A tyrosine on a helix of the target, an XRE family transcriptional regulator, stood at the centre of this site, ringed by side chains from an 87-residue minibinder. All structures and outcomes here were computed predictions, and none was tested experimentally.

Target sequence: MTSATLTKTKGGNKMSKTPKKLKKYRIDAGLTIYSLAERMNVHPSTVSYWENDQKFPRRGKMEQLEDIFNVSWRELFDDLSEEEIKELEKRENTWFGRE

Starting binder: PSNREVVERVLAKLRRFHGHDPRLEAIIRAYESGAISDERALLAAAAFIGRQHPELRRNFERAFKGLSPSERARRAKRMLVRIFGLN

Backbone model:
Amino acid sequence: MTSATLTKTKGGNKMSKTPKKLKKYRIDAGLTIYSLAERMNVHPSTVSYWENDQKFPRRGKMEQLEDIFNVSWRELFDDLSEEEIKELEKRENTWFGRE
Amino acid sequence: PSNREVVERVLAKLRRFHGHDPRLEAIIRAYESGAISDERALLAAAAFIGRQHPELRRNFERAFKGLSPSERARRAKRMLVRIFGLN
């Protein structure tokens, strides 16, 4: 899916959502979208929307995220690279189950 | 934790987040009336979560591939414990 198949190329698909580094920080902290949502007192769909660049948190929620993860909002909302996306998928597969 | 304990805690968490959803209400009613087993309720909860969140749906689908229903229930239990941070 990458470059390569990432052809990311594939048609210059600018409408594809690129996950944000918030997802990496959440997974690094051992939180799921449900457990982060509980901690933030928001719906789990809101966490998913933030991570997939479908919504941006209001200032108070952004400050809470910065406090939880100890990084700035600029880093939290930077795009994951394709390499990072693949690594996170592999880590999640290991964490949830098998092989 | 026992299967029943996990089901009860998971359904309580889901009700907190999705309590007006009629599909969730149907699962809760079926379980409380005894119409579905603990194992069936674990699988129903996993399916409900997967409908809400495509990335978790993919995680469940990969984890369940090739497993019998009983094996899927055991795996669902472990994944639900991780998803909600239960013990």

That tyrosine, Y34, initially met binder residues L14, F17, H18, I49, H53, L56, I83 and F84. Binder helix 1 also formed salt bridges to target E38, while helices 4 and 5 converged on target F96.

## Round 1: R62N

R62N, in binder helix 4, was predicted to be severely damaging. The arginine had rested against target N93 and hydrogen-bonded to it, whereas the asparagine hardly reached it, suggesting that length mattered. Binder E55 also lost its salt bridge to target K23. The starting sequence remained the working design.

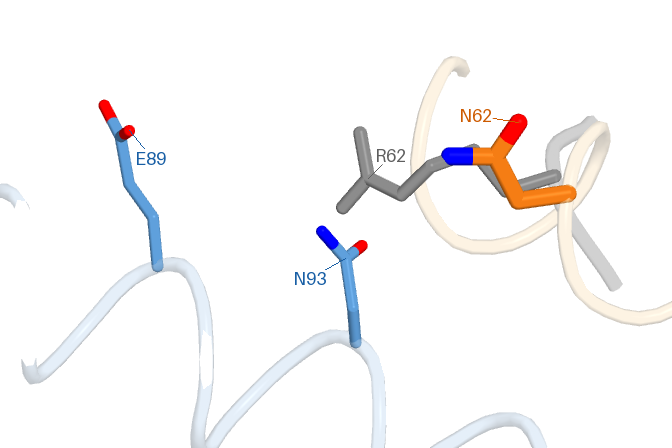
R62N near target E89 and N93, with the old side chain in gray, the new one in orange and target residues in blue. Dashes in these pictures mark polar contacts in a single prediction; only those that persist from model to model count as bonds in the text.

## Round 2: H53S and E55K

Combining H53S in a binder loop with E55K in helix 4 sharply decreased predicted affinity. H53 had touched target I33, Y34 and P44, and E55 had paired with target K23. The variant could not be placed reliably, so lost loop bulk and the reversed charge both remained possible causes.

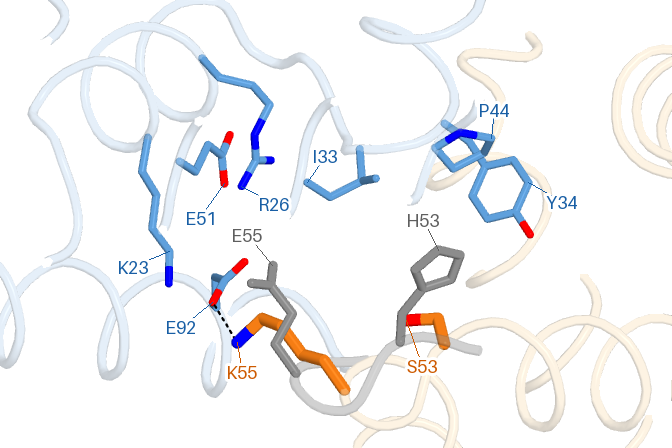
H53S and E55K with target K23, R26, I33, Y34, P44, E51 and E92.

## Round 3: H53F

H53F was predicted to be advantageous and entered the working design. The phenylalanine gave up the histidine's hydrogen bond to target Y34, but still lay against I33, Y34 and P44 and extended to S45 and S48. Broader nonpolar coverage of this patch probably outweighed the lost bond.

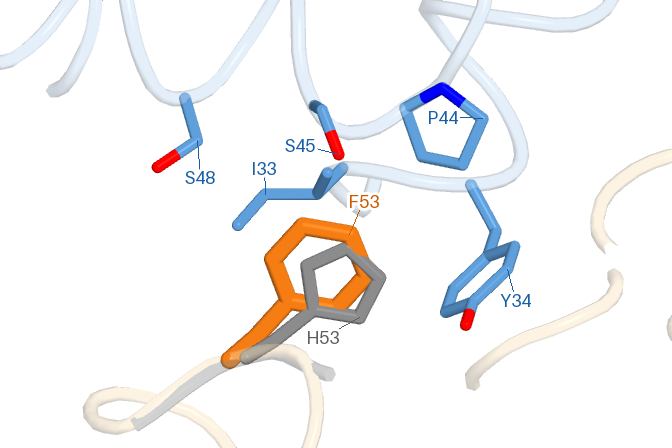
H53F with target I33, Y34, P44, S45 and S48.

## Round 4: H18F

With H18F in binder helix 1, predicted affinity fell steeply, and the change was discarded. H18 had both leaned on target Y34 and hydrogen-bonded to it. Phenylalanine is larger and cannot form that bond, but no dependable binding arrangement emerged to show which difference mattered.

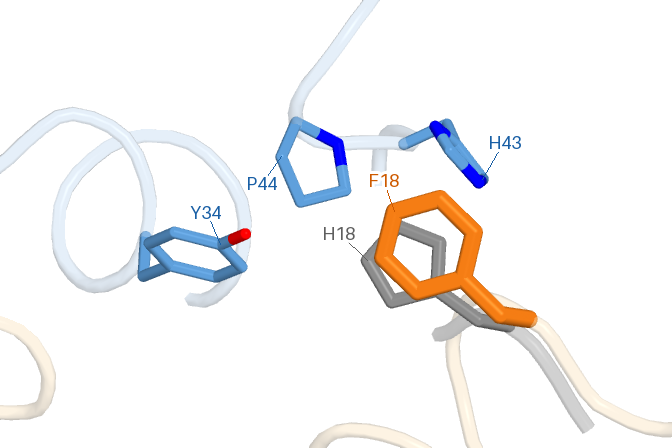
H18F beside target Y34, H43 and P44.

## Round 5: F17M

The neighbouring change, F17M, was predicted to be very damaging. Methionine kept the contacts with target Y34, E38 and P44 and the backbone hydrogen bond to H43, so the local contacts did not explain the result. Farther away, binder R78 and R82 lost their respective links to target E99 and R98. F17 stayed.

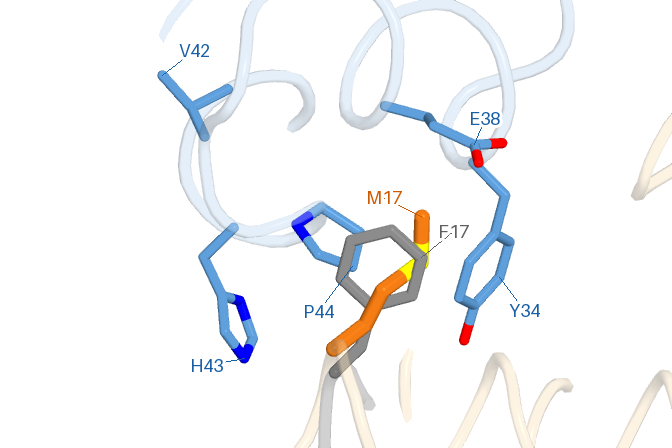
F17M with target Y34, E38, V42, H43 and P44.

## Round 6: I49F

I49F, in binder helix 3, brought a large decrease in predicted affinity and was dropped. The isoleucine had sat against target Y34, and with phenylalanine the binder's placement became uncertain. The crowded surroundings of the tyrosine may have had no room for a ring here.

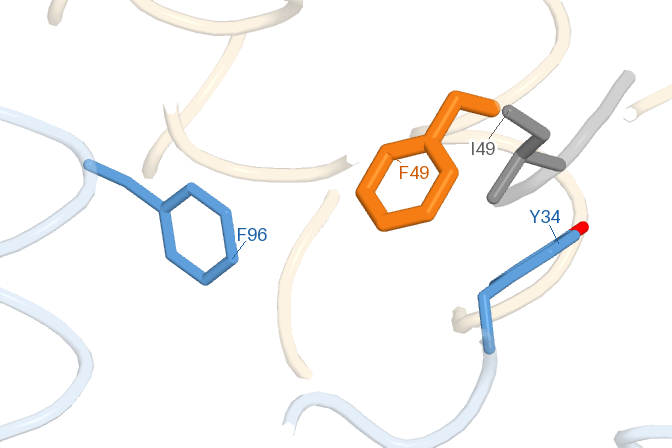
I49F near target Y34 and F96.

## Round 7: L14F

Predicted affinity decreased with L14F in binder helix 1, so leucine was retained. L14 had touched target Y34, but the phenylalanine made no consistent target contact, and binder L56 also came away from Y34. The rigid ring may have disturbed the neighbouring side chains.

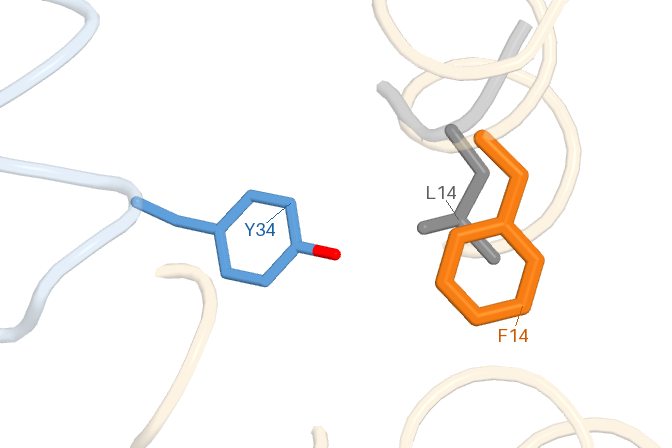
L14F and target Y34.

## Round 8: H18V and F84M

Together, H18V in binder helix 1 and F84M in helix 5 were predicted to be highly damaging, and neither was kept. Both original rings had contacted target Y34, and valine could not supply the histidine's hydrogen bond. The modelled complex was unreliable, and the effects of the two changes could not be separated.

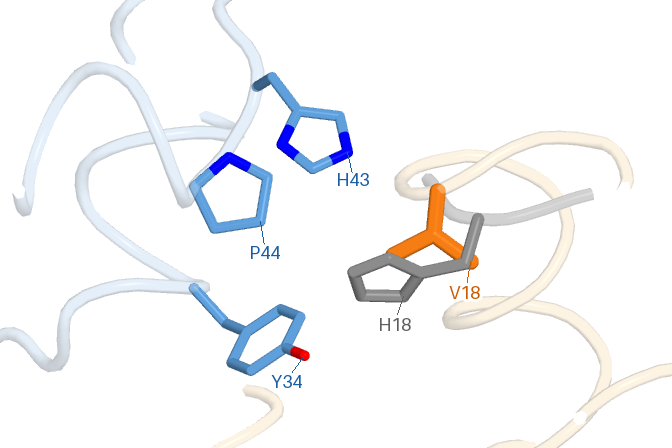
H18V, overlaid on the earlier design's pose, with target Y34, H43 and P44.

## Round 9: L14M

L14M was predicted to be tolerated, with no clear gain, and was not adopted. Like phenylalanine, methionine failed to maintain the leucine's contact with target Y34. That contact therefore seemed dispensable, and the penalty in round 7 more likely came from accommodating a ring than from losing it.

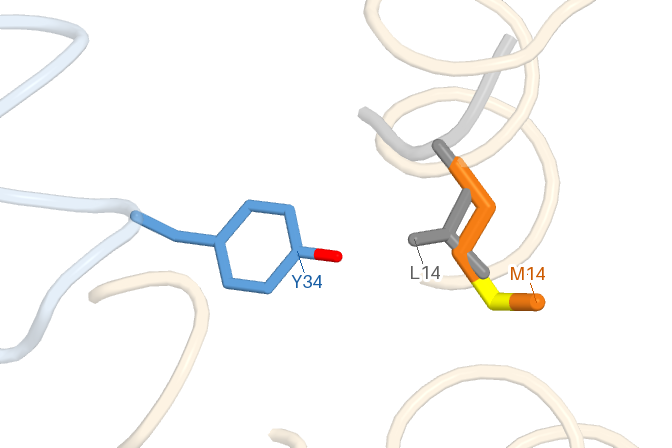
L14M and target Y34.

## Round 10: H18Y and Q52S

Pairing H18Y with Q52S in binder helix 3 greatly decreased predicted affinity, and both were discarded. The new tyrosine still hydrogen-bonded to target Y34 and also touched H43, while binder position 52 only grazed Y34 before and after. Binder E55 lost a salt bridge to target R26, but nothing at the changed positions clearly explained the drop.

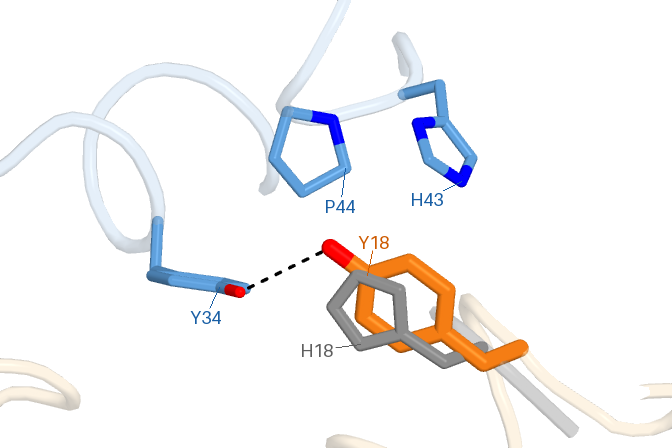
H18Y beside target Y34, H43 and P44.

## Round 11: F53L

F53L left predicted affinity essentially unchanged. Leucine held on to target Y34, P44 and S45 but no longer reached I33 or S48. Meanwhile, binder F17 met target A37, and binder H18 hydrogen-bonded to target H43. A sizeable hydrophobic side chain apparently sufficed in this loop, though the working design kept F53.

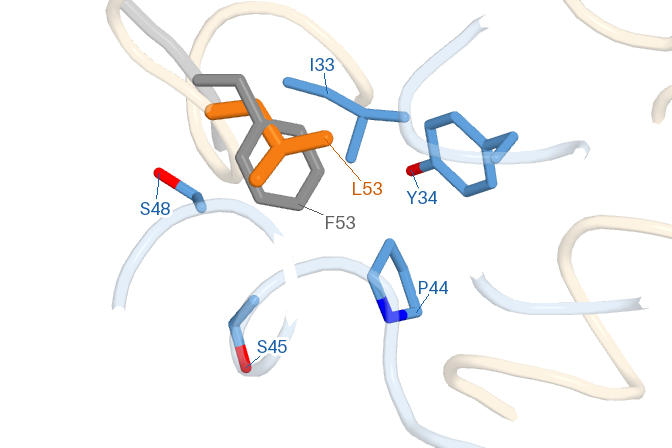
F53L with target I33, Y34, P44, S45 and S48.

## Round 12: E55Y

E55Y was predicted to be strongly damaging and went no further. The glutamate had formed salt bridges with target K23 and R26, despite lying near the acidic E51 and E92. Tyrosine exchanged these for contact with target I33 and E92, which suggested that the charge pairing was worth more than relief from repulsion.

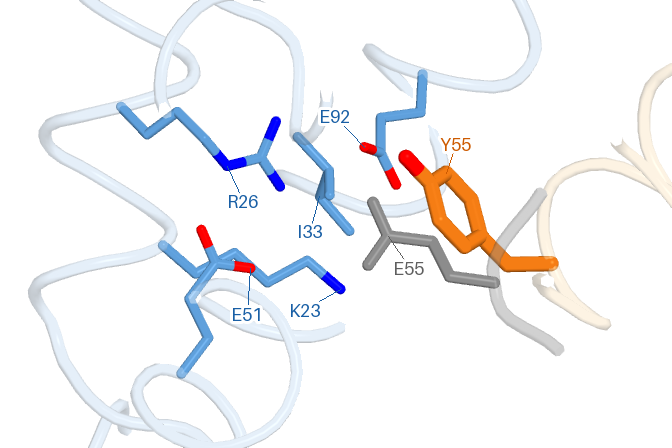
E55Y among target K23, R26, I33, E51 and E92.

## Round 13: R75M

In binder helix 5, R75M decreased predicted affinity and was set aside. The arginine had lain against target G97, while methionine only brushed F96. Binder R78 and R82 also lost their links to target E99 and R98, so R75 may have helped hold the target's tail in place.

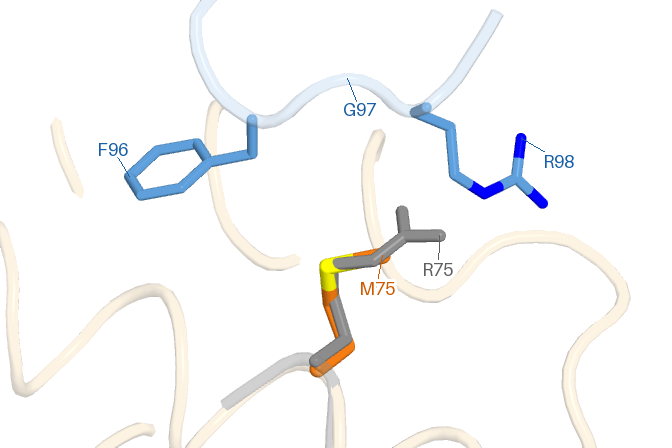
R75M near target F96, G97 and R98.

## Round 14: L56Y and N59L

L56Y and N59L, both in binder helix 4, increased predicted affinity and joined the working design. Where L56 had touched only target Y34, the tyrosine also met I33 and F96 and hydrogen-bonded to the I33 backbone. L59 kept the asparagine's contact with target F96 and added E92 and N93. Fuller packing between the target's aromatic rings plausibly offset the loss of the bridge from binder E55 to target K23, though neither change was tested alone.

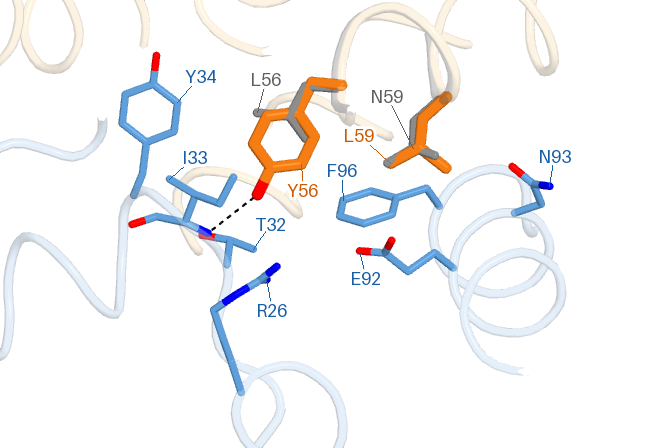
L56Y and N59L with target R26, T32, I33, Y34, E92, N93 and F96.

## Round 15: I49V

I49V was predicted to be advantageous and was carried forward. The smaller valine only skimmed target Y34, and binder L14 lost its contact there too, so added contact did not explain the gain. Taken with I49F, the result suggested that less bulk here let the surrounding residues fit better.

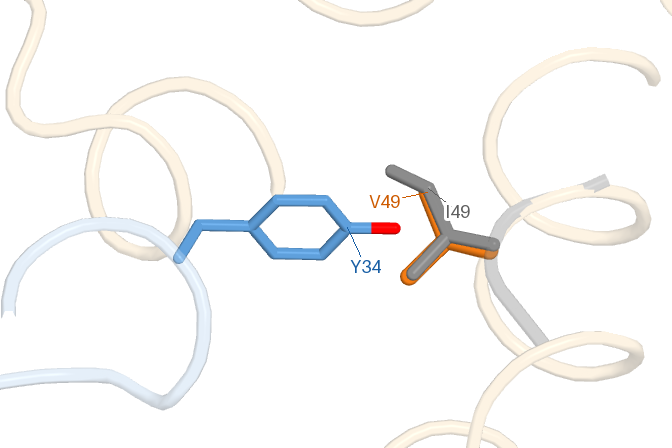
I49V and target Y34.

## Round 16: R16Y

R16Y, in binder helix 1, was predicted to be tolerated, but offered no benefit and was not kept. The salt bridge to target E38 disappeared, and the tyrosine made only glancing contact with target N41. Binder K13 also paired with E38, which may have made the arginine expendable.

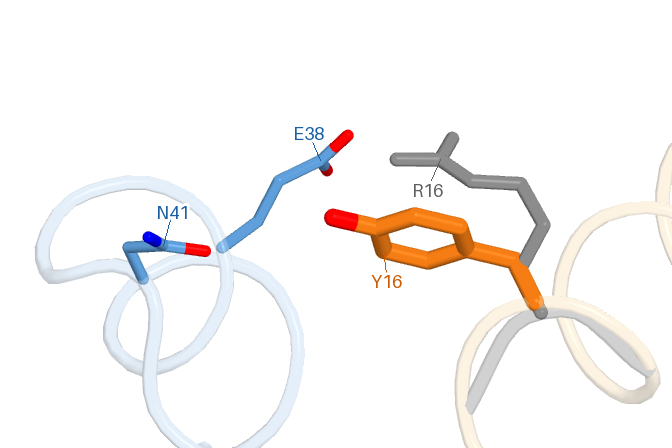
R16Y near target E38 and N41.

## Round 17: F53N and R82Y

With F53N in the binder loop and R82Y in helix 5, predicted affinity decreased sharply. Asparagine lost the phenylalanine's broad contact, scarcely reaching target I33. The tyrosine rested on target T32, W95 and F96 but lacked the arginine's hydrogen bonds to the backbone of W95, F96 and R98. Either loss could have been responsible, and both changes were dropped.

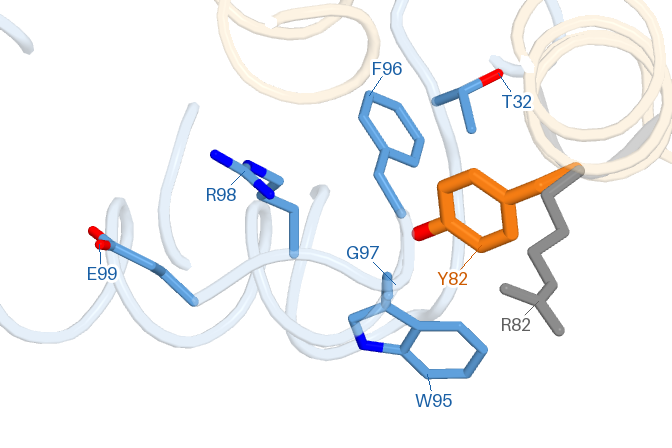
R82Y with target T32, W95, F96, G97, R98 and E99.

## Round 18: F17K and R75H

The combination of F17K and R75H was predicted to be severely damaging and was discarded. Lysine kept the backbone hydrogen bond to target H43 and contact with P44, but left Y34 and E38. Binder K13 and R16 also lost their bridges to E38. The histidine gave up the salt bridge that R75 by then made with target E99, so either end of the interface may have contributed.

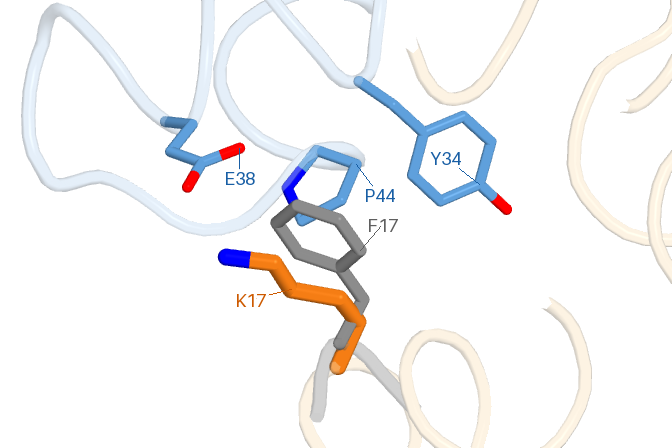
F17K beside target Y34, E38 and P44.

## Round 19: R62K

Predicted affinity held about level with R62K, and the working design kept arginine. Lysine lost a salt bridge to target E89 but still lay against N93. Compared with the asparagine tried in the starting design, this suggested that a long, positive side chain reaching N93 was enough.

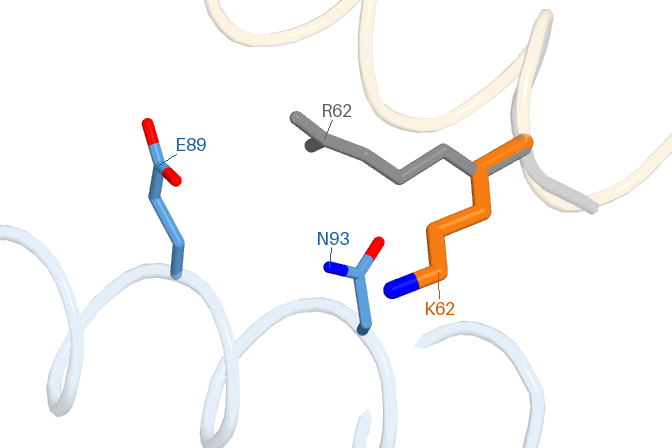
R62K near target E89 and N93.

## The final design

The best design carried H53F, L56Y, N59L and I49V. Its interface was modelled with confidence, and its predicted affinity was far above that of the start.

Final binder: PSNREVVERVLAKLRRFHGHDPRLEAIIRAYESGAISDERALLAAAAFVGRQFPEYRRLFERAFKGLSPSERARRAKRMLVRIFGLN

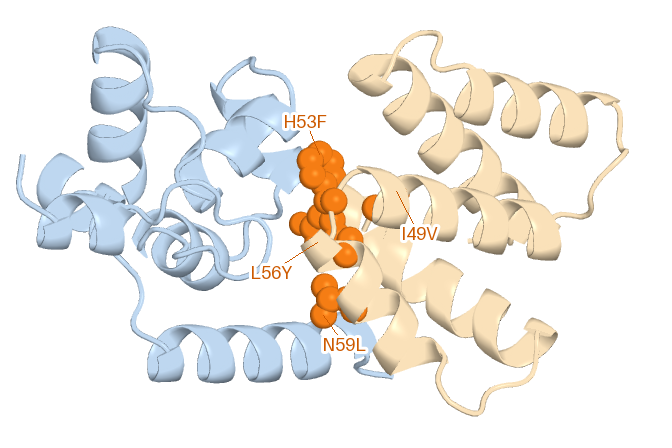
The final complex, with the target in pale blue, the binder in pale orange and side chains that differ from the start as orange spheres.

## What this target wants from a binder

The predictions favored a close but uncrowded enclosure of target Y34. On the binder, this meant phenylalanine at 17, histidine at 18, phenylalanine or leucine at 53, and the small valine at 49. Tyrosine at 56 and leucine at 59, favored as a pair, extended that surface toward target F96, which binder M79 and I83 also touched.

Around this core, the predictions favored glutamate at binder position 55, facing target K23 and R26, and arginine or lysine at 62, reaching target N93. Along the target's tail they favored arginine at binder position 75 and possibly at 82, which was never changed alone. Binder positions 14 and 16 were more forgiving, accepting methionine and tyrosine respectively.

The changes to avoid, by these predictions, were phenylalanine at binder positions 14, 18 or 49, loss of the ring at 17, loss of the negative charge at 55, and a short side chain at 62. Small polar residues at 53 also looked unfavorable, although they were tried only alongside other changes.